User: What surface does this antibody Fv cover on small ribosomal subunit protein uS15?

Target: MYLTKEVKESIFEKHGKGKNDTGSSEGQIALFTHRINHLTEHLKNNRKDYNTERSLVMMVGKRRSLLDYLKKKDILRYRAIIKELGIRK

Starting binder: VH: QVQLVQSGAEVKKPGSSVKVSCKASGYDFELSTVSWVRQAPGQGLEWIGGIAPLLDTENYNAKFQGRVTITVDKSTTTAYMELSSLRSEDTAVYFCARGRGVVFPRPMDVWGQGTTVTVSS VL: DIQMTQSPSSLSASVGDRVTITCKASQSVDDDLAWYQQKPGKAPKFLIYAASKLQSGVPDRFSGSGSGTDFTLTISSLQPEDFATYFCQQVMSSPFTFGQGTKLEIK

Co-folded model of the target and the binder:
Amino acid sequence: MYLTKEVKESIFEKHGKGKNDTGSSEGQIALFTHRINHLTEHLKNNRKDYNTERSLVMMVGKRRSLLDYLKKKDILRYRAIIKELGIRK
Amino acid sequence: QVQLVQSGAEVKKPGSSVKVSCKASGYDFELSTVSWVRQAPGQGLEWIGGIAPLLDTENYNAKFQGRVTITVDKSTTTAYMELSSLRSEDTAVYFCARGRGVVFPRPMDVWGQGTTVTVSS
Amino acid sequence: DIQMTQSPSSLSASVGDRVTITCKASQSVDDDLAWYQQKPGKAPKFLIYAASKLQSGVPDRFSGSGSGTDFTLTISSLQPEDFATYFCQQVMSSPFTFGQGTKLEIK
Repeated sequence: MYLTKEVKESIFEKHGKGKNDTGSSEGQIALFTHRINHLTEHLKNNRKDYNTERSLVMMVGKRRSLLDYLKKKDILRYRAIIKELGIRK
Repeated sequence: QVQLVQSGAEVKKPGSSVKVSCKASGYDFELSTVSWVRQAPGQGLEWIGGIAPLLDTENYNAKFQGRVTITVDKSTTTAYMELSSLRSEDTAVYFCARGRGVVFPRPMDVWGQGTTVTVSS
Repeated sequence: DIQMTQSPSSLSASVGDRVTITCKASQSVDDDLAWYQQKPGKAPKFLIYAASKLQSGVPDRFSGSGSGTDFTLTISSLQPEDFATYFCQQVMSSPFTFGQGTKLEIK
């Protein structure tokens, strides 16, 4: 399972305010980024999994909304998280 | 109407680089892939590589890996292909094409007009 | 890499003829096969996807069949505008290789 409790805690510890900080924008953006990357690798080997492809498109949209929100609220945090995660503007 | 418009013809010396542009219009650029295909004079079609703009992920034919870079500019809905260390056998018409998939290229349903690249000493 | 081999490399035919072009993959590509038509000096034109499904706007005299390794493109009654080079392409696995082409000439 690609999103275990331990993986989720590691993501929020690294990108949020701590491993229990599941509400931070950076933590949620990092979580979506991890899921997007995992599903992208899945689709390389399962090219006809159209349900997963549709979910991936939805997840990218949700992450974009979070990034737009963070950009409006705190441009410095926005710049930091996109740099750290390798997200292109 | 869906359209891909490529940059003009180039004449290059061996050892140099070329960068070809492909401006897309008439569709949601991030919901399709862009592939690059070349055709040497009198020869068949050869897939060079592609990019999924939604994910900013590239995929290259290993034959060209190390010499080719495919990029996109989402703000101008333009794809680019740069081929370095040019040789005479790189003389070809270079096409961009829209793939029907979101993550990786499927059949290429819309093609650009082609860009002739001539490599001669 | 999956190699795509077309047969014949060229053929001559008359308007009204039924023409069959084959494409063979070096390993199974399921139905992830496309067909293209190319006229001299032009970009390829997309004809068929998923081995047998006709792209919108393509005349119904074109048809495709096959799965796995063996595929055919058929033109049921050749028209003057059908004289061109035809390519198959597998779209299952990178690199997405093309067949070498079949040139269809007027007899």

Reply: It covers a helical face and nearby loops, where hydrophobic target residues L43, L56, V57 and V60 lie among charged R47, K48, E53, R64 and R88. Binder residues are marked HC for heavy chain or LC for light chain, and numbering is sequential along each chain. The structures and binding effects, however plausible, are computed rather than measured.

User: Does LC M to Y at position 92 improve recognition of the target?

Reply: No, predicted recognition is unaffected. Both residues at this CDR-L3 position make a backbone hydrogen bond to target R47, which probably depends little on the side chain.

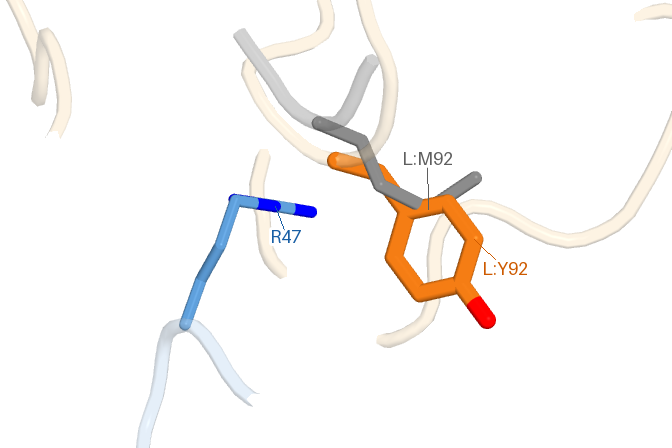
LC M to Y at position 92, with the old side chain gray, the new one orange and target R47 blue. Dashes in these pictures mark polar contacts in a single prediction; the text follows the consensus of the predictions, so the two can differ.

User: Would we gain by switching to HC D to T at position 56, HC E to Y at 58 and LC V to Y at 91?

Reply: No, it is a predicted lateral move. The two CDR-H2 positions lose their salt bridges to target R88, while LC Y91 keeps the backbone bond to R47. A new salt bridge from HC D28 to target R64 may compensate.

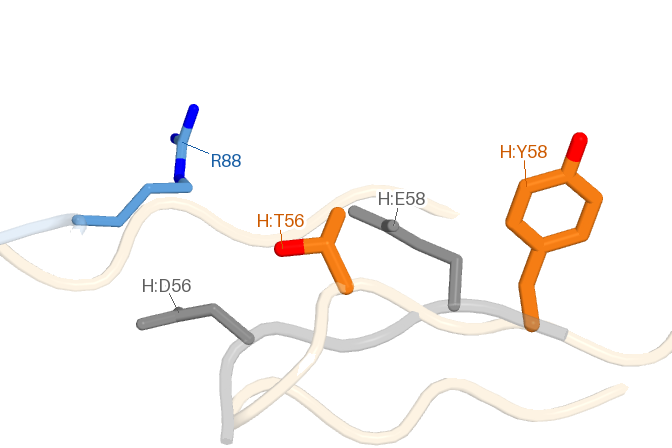
HC D to T at position 56 and E to Y at 58, with target R88.

User: Does HC D to L at position 56 make a better binder?

Reply: Yes, it is predicted to, and it becomes the current lead. Leucine gives up the salt bridge but still rests against target R88, adding a backbone hydrogen bond there and contact with K89. The long carbon stems of these basic residues may suit a nonpolar neighbour.

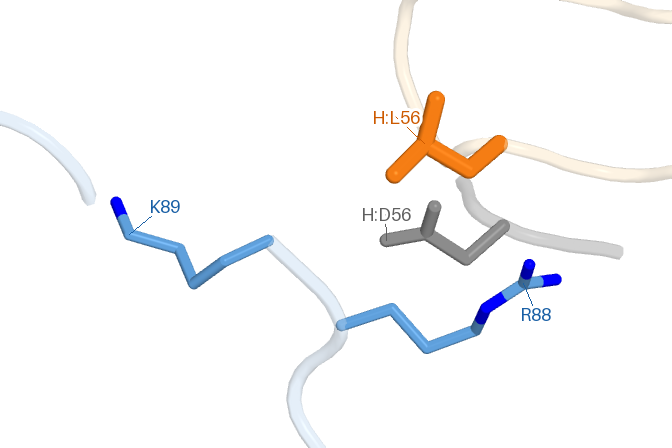
HC D to L at position 56, with target R88 and K89.

User: Is binding better or worse with HC E to D at position 30, L to Q at 55 and V to W at 102?

Reply: Far worse, by prediction. In the current lead, HC E30 pairs with target R64, HC L55 touches I36, and HC V102 lies against E53 and V57. The variant cannot be placed reliably on the target, so no new contacts explain the loss.

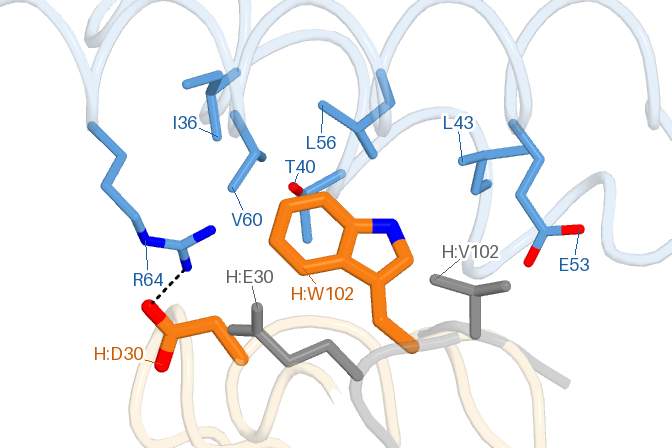
HC V to W at position 102 and E to D at 30, with target residues including E53 and R64.

User: Does LC V to L at position 91 improve recognition?

Reply: No, modelled recognition stays level. Valine only grazes target R47 in the current lead, and leucine makes a backbone hydrogen bond to it without evident benefit.

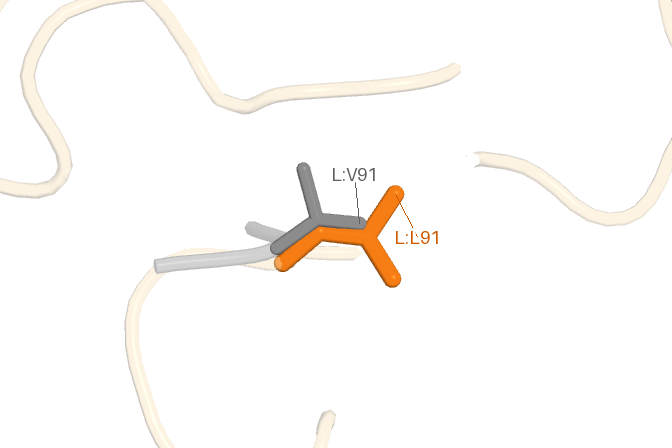
LC V to L at position 91, with no target residue near enough to draw.

User: Would HC R to K at position 106 improve on the current lead?

Reply: No, the predicted move is sideways. This CDR-H3 arginine forms a salt bridge with target E53 and a hydrogen bond to the R47 backbone, whereas lysine merely brushes R47. The contacts do not explain why that loss is tolerated.

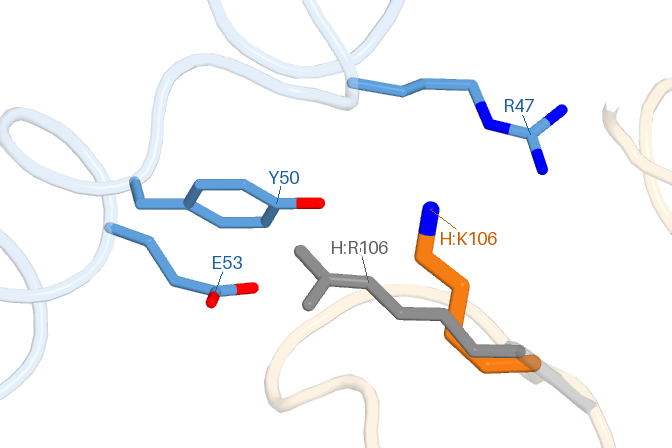
HC R to K at position 106, with target R47, Y50 and E53.

User: Is the version with HC F to V at position 104 a better binder?

Reply: Yes, it is the better predicted binder and becomes the current lead. Valine keeps phenylalanine's contacts with target L43 and R47, loses K44, and adds a backbone hydrogen bond to E53. Neighbouring HC V103 also bonds to target E53 and reaches L43 and L56, although LC D32 loses a salt bridge to K48. The smaller side chain may let CDR-H3 settle closer.

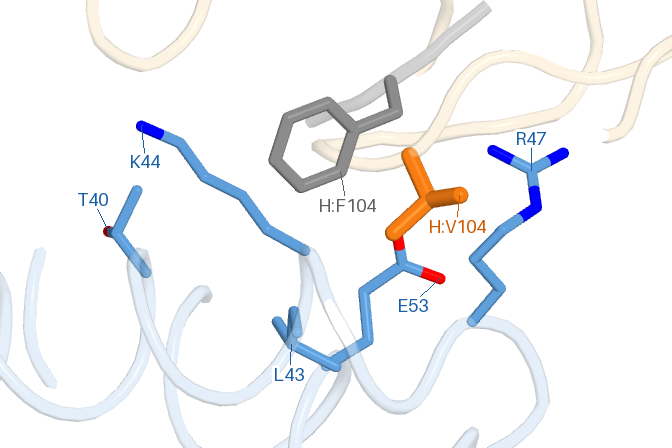
HC F to V at position 104, with target residues including L43, R47 and E53.

User: Would HC V to F at position 103 bind better or worse?

Reply: Neither; predicted binding is about the same. The ring adds target V57 to valine's contacts, but HC positions 103 and 104 both lose their backbone bonds to E53. These changes may cancel.

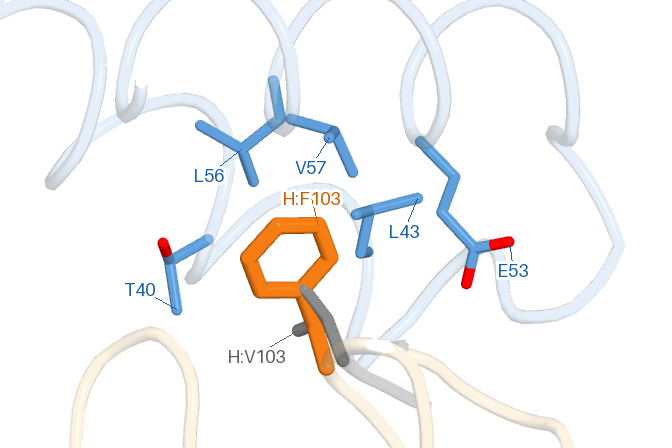
HC V to F at position 103, with target residues including L43, E53 and V57.

User: On this lead, does LC M to Y at position 92 improve recognition?

Reply: No, computed recognition is unchanged. Either residue makes only glancing contact with target R47.

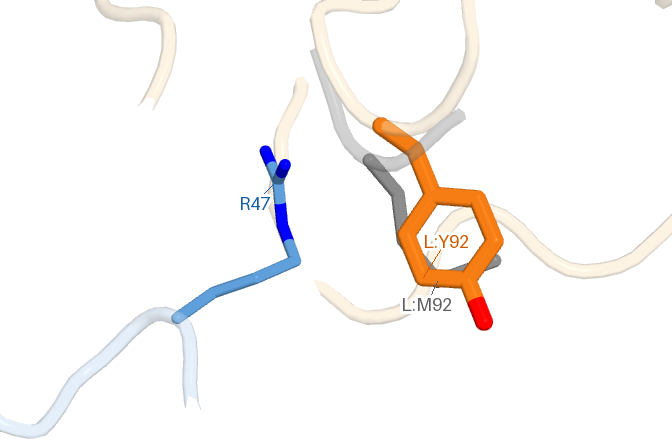
LC M to Y at position 92, with target R47.

User: Would we gain from HC L to V at position 55, HC M to F at 108 and LC V to L at 91?

Reply: Yes, an improvement is predicted, and all three mutations enter the current lead. HC position 55 shifts from target I36 to target L56, HC position 108 has no lasting target contact either way, and LC L91 keeps the backbone bond to R47.

Elsewhere, LC D32 regains target K48, HC V104 trades L43 for K44, and HC V103 loses its E53 bond and its contact with target L56. This trial cannot assign credit to any one mutation.

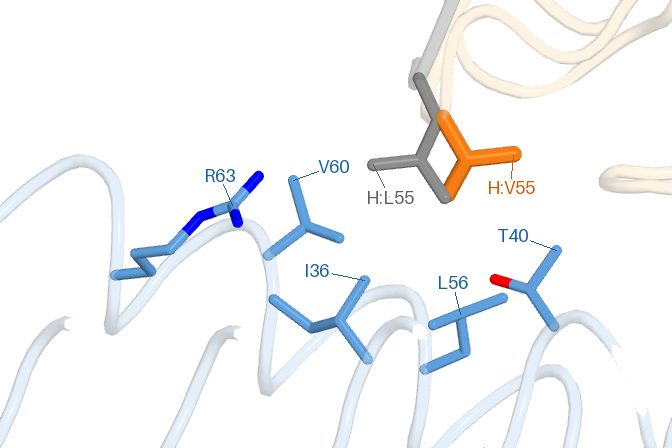
HC L to V at position 55, with target residues including I36 and L56.

User: Do HC E to I at position 58, V to Y at 102 and V to L at 103 make a better binder?

Reply: No, the predicted binder is far poorer. HC I58 cannot keep the salt bridge to target R88, and HC L56 loses its backbone bond there too. HC Y102 still touches target E53 and V57 but loses its backbone bond to E53, while HC L103 gains one. A loosened CDR-H2 and a crowded CDR-H3 may both contribute.

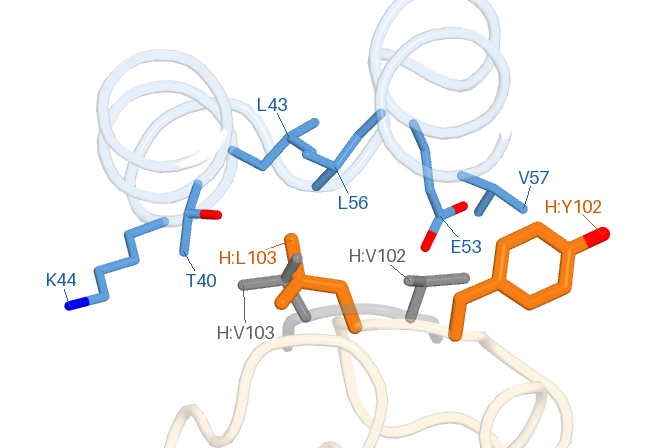
HC V to L at position 103 and V to Y at 102, with target residues including L43, E53 and V57.

User: Is binding better or worse with HC L to M at position 31?

Reply: Neither; it is expected to be similar. Both CDR-H1 side chains offer a nonpolar surface to target V57, and a new hydrogen bond from HC T57 to target K44 brings no clear gain.

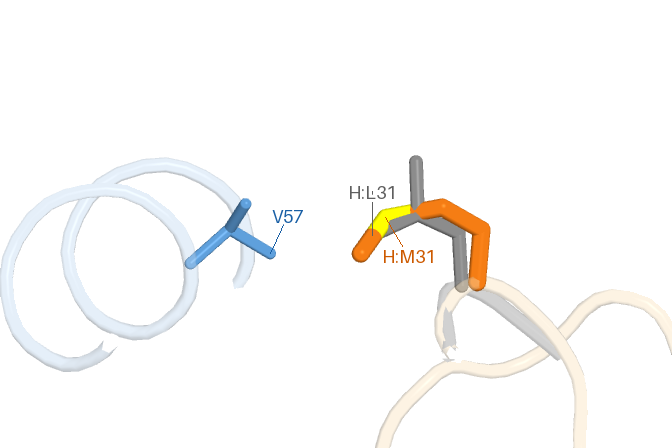
HC L to M at position 31, with target V57.

User: Does LC L to Q at position 91 improve recognition?

Reply: No, predicted recognition worsens. Glutamine only skims target R47, and the backbone bonds to R47 from this position and HC P105 disappear, though LC D32 gains a salt bridge to it. The polar side chain may support these loops less well.

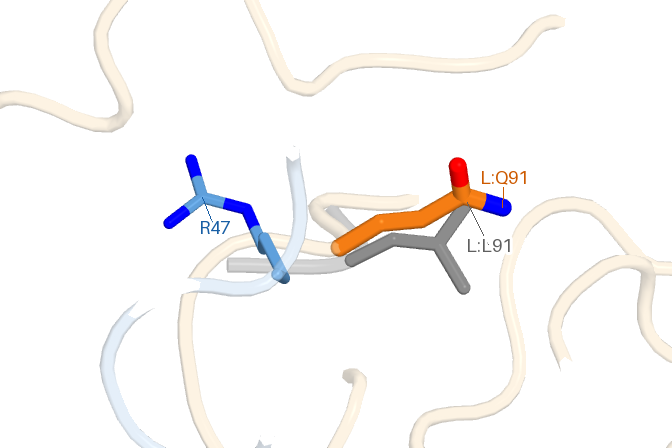
LC L to Q at position 91, with target R47.

User: Would HC L to H at position 54, L to G at 56 and E to Y at 58 improve on the current lead?

Reply: No, a large setback is predicted. HC H54 keeps target V60 and adds a backbone bond to R63, but loses V57. HC G56 retains the backbone bond to R88 without leucine's packing, and HC Y58 replaces the R88 salt bridge with a hydrogen bond and packing. HC V55 also leaves target L56, so reduced hydrophobic coverage is a plausible cause.

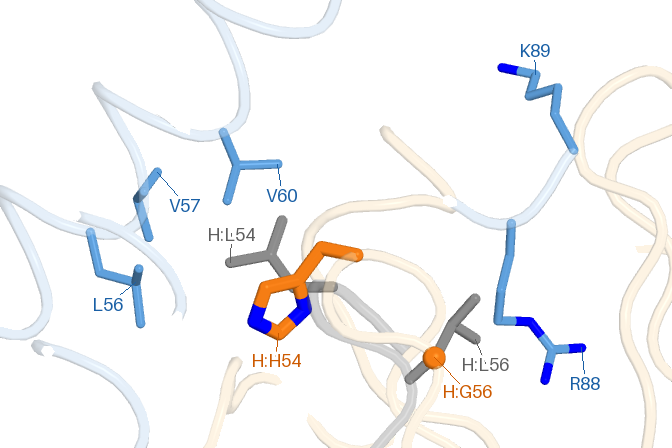
HC L to H at position 54 and L to G at 56, with target residues including V57, V60 and R88.

User: Is the version with HC V to L at position 103, LC L to W at 91 and LC M to L at 92 a better binder?

Reply: No, it is predicted to be poorer. HC L103 adds target T40 to its L43 contact, and both LC residues make backbone bonds to R47. However, HC V104 loses target K44, HC P105 loses its R47 bond, and HC R106 leaves Y50. Extra bulk may displace CDR-H3.

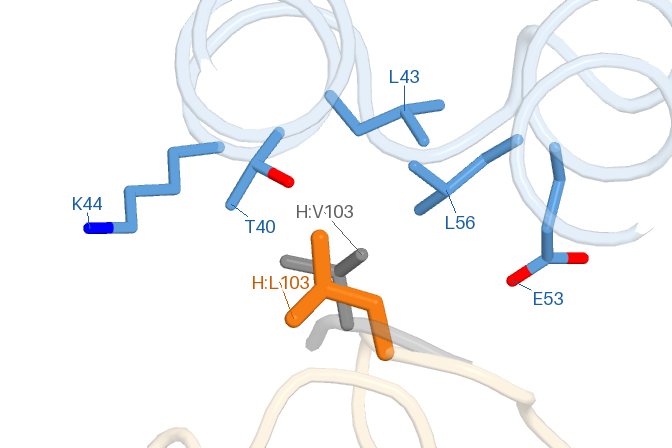
HC V to L at position 103, with target residues including T40 and L43.

User: Would LC M to Y at position 92 bind better or worse than the current lead?

Reply: Neither; the two are modelled as comparable. Tyrosine, like methionine, hardly reaches target R47.

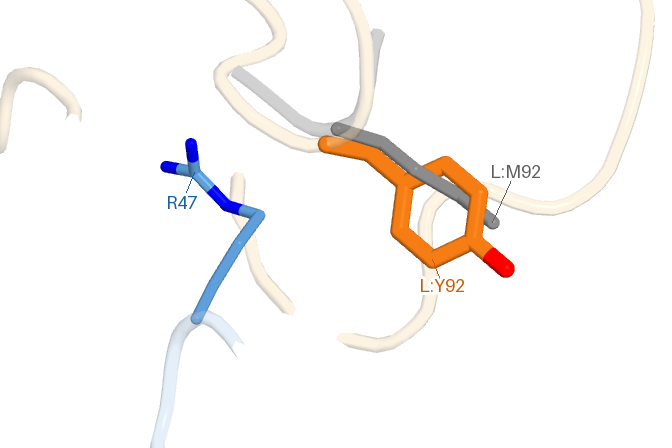
LC M to Y at position 92, beside target R47.

User: Which design is best overall, and what does this target want?

Reply: The best carries HC L to V at position 55, D to L at 56, F to V at 104 and M to F at 108, plus LC V to L at 91. It is predicted to bind far better than the start, with a confidently modelled interface.

Its sequence: VH: QVQLVQSGAEVKKPGSSVKVSCKASGYDFELSTVSWVRQAPGQGLEWIGGIAPLVLTENYNAKFQGRVTITVDKSTTTAYMELSSLRSEDTAVYFCARGRGVVVPRPFDVWGQGTTVTVSS VL: DIQMTQSPSSLSASVGDRVTITCKASQSVDDDLAWYQQKPGKAPKFLIYAASKLQSGVPDRFSGSGSGTDFTLTISSLQPEDFATYFCQQLMSSPFTFGQGTKLEIK

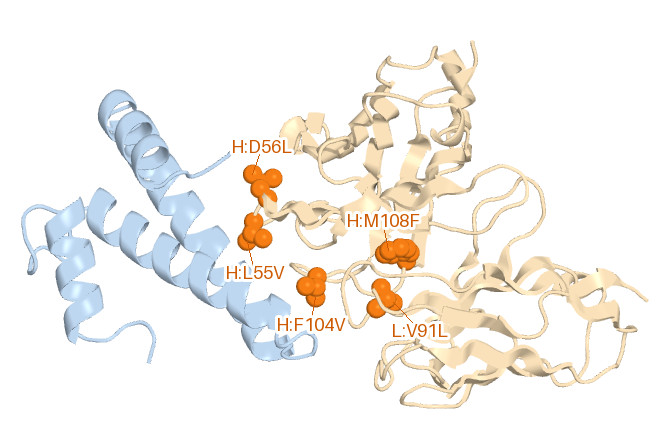
The whole final complex, with the target pale blue, the binder pale orange and side chains that differ from the start as orange spheres.

The predictions favor modest aliphatic side chains over the helical face: HC L31, L54 and V55 on target L56, V57 and V60, and HC V102, V103 and V104 across target L43, K44, R47, E53 and V57. The gains traced to single mutations are HC V104 and HC L56, which lies along target R88.

Around this core, the favored design pairs charges: HC E30 with target R64, HC E58 with R88, HC R106 with E53, and LC D31 and D32 with K48. Not every pair appears essential. HC P105 and LC L91 hold target R47 through backbone bonds, while LC position 92 accepts methionine or tyrosine.

The predictions disfavor glutamine at LC position 91. They also caution against large aromatics at HC position 102 and against stripping hydrophobic side chains from HC positions 54 to 56, though both warnings rest on combined mutations.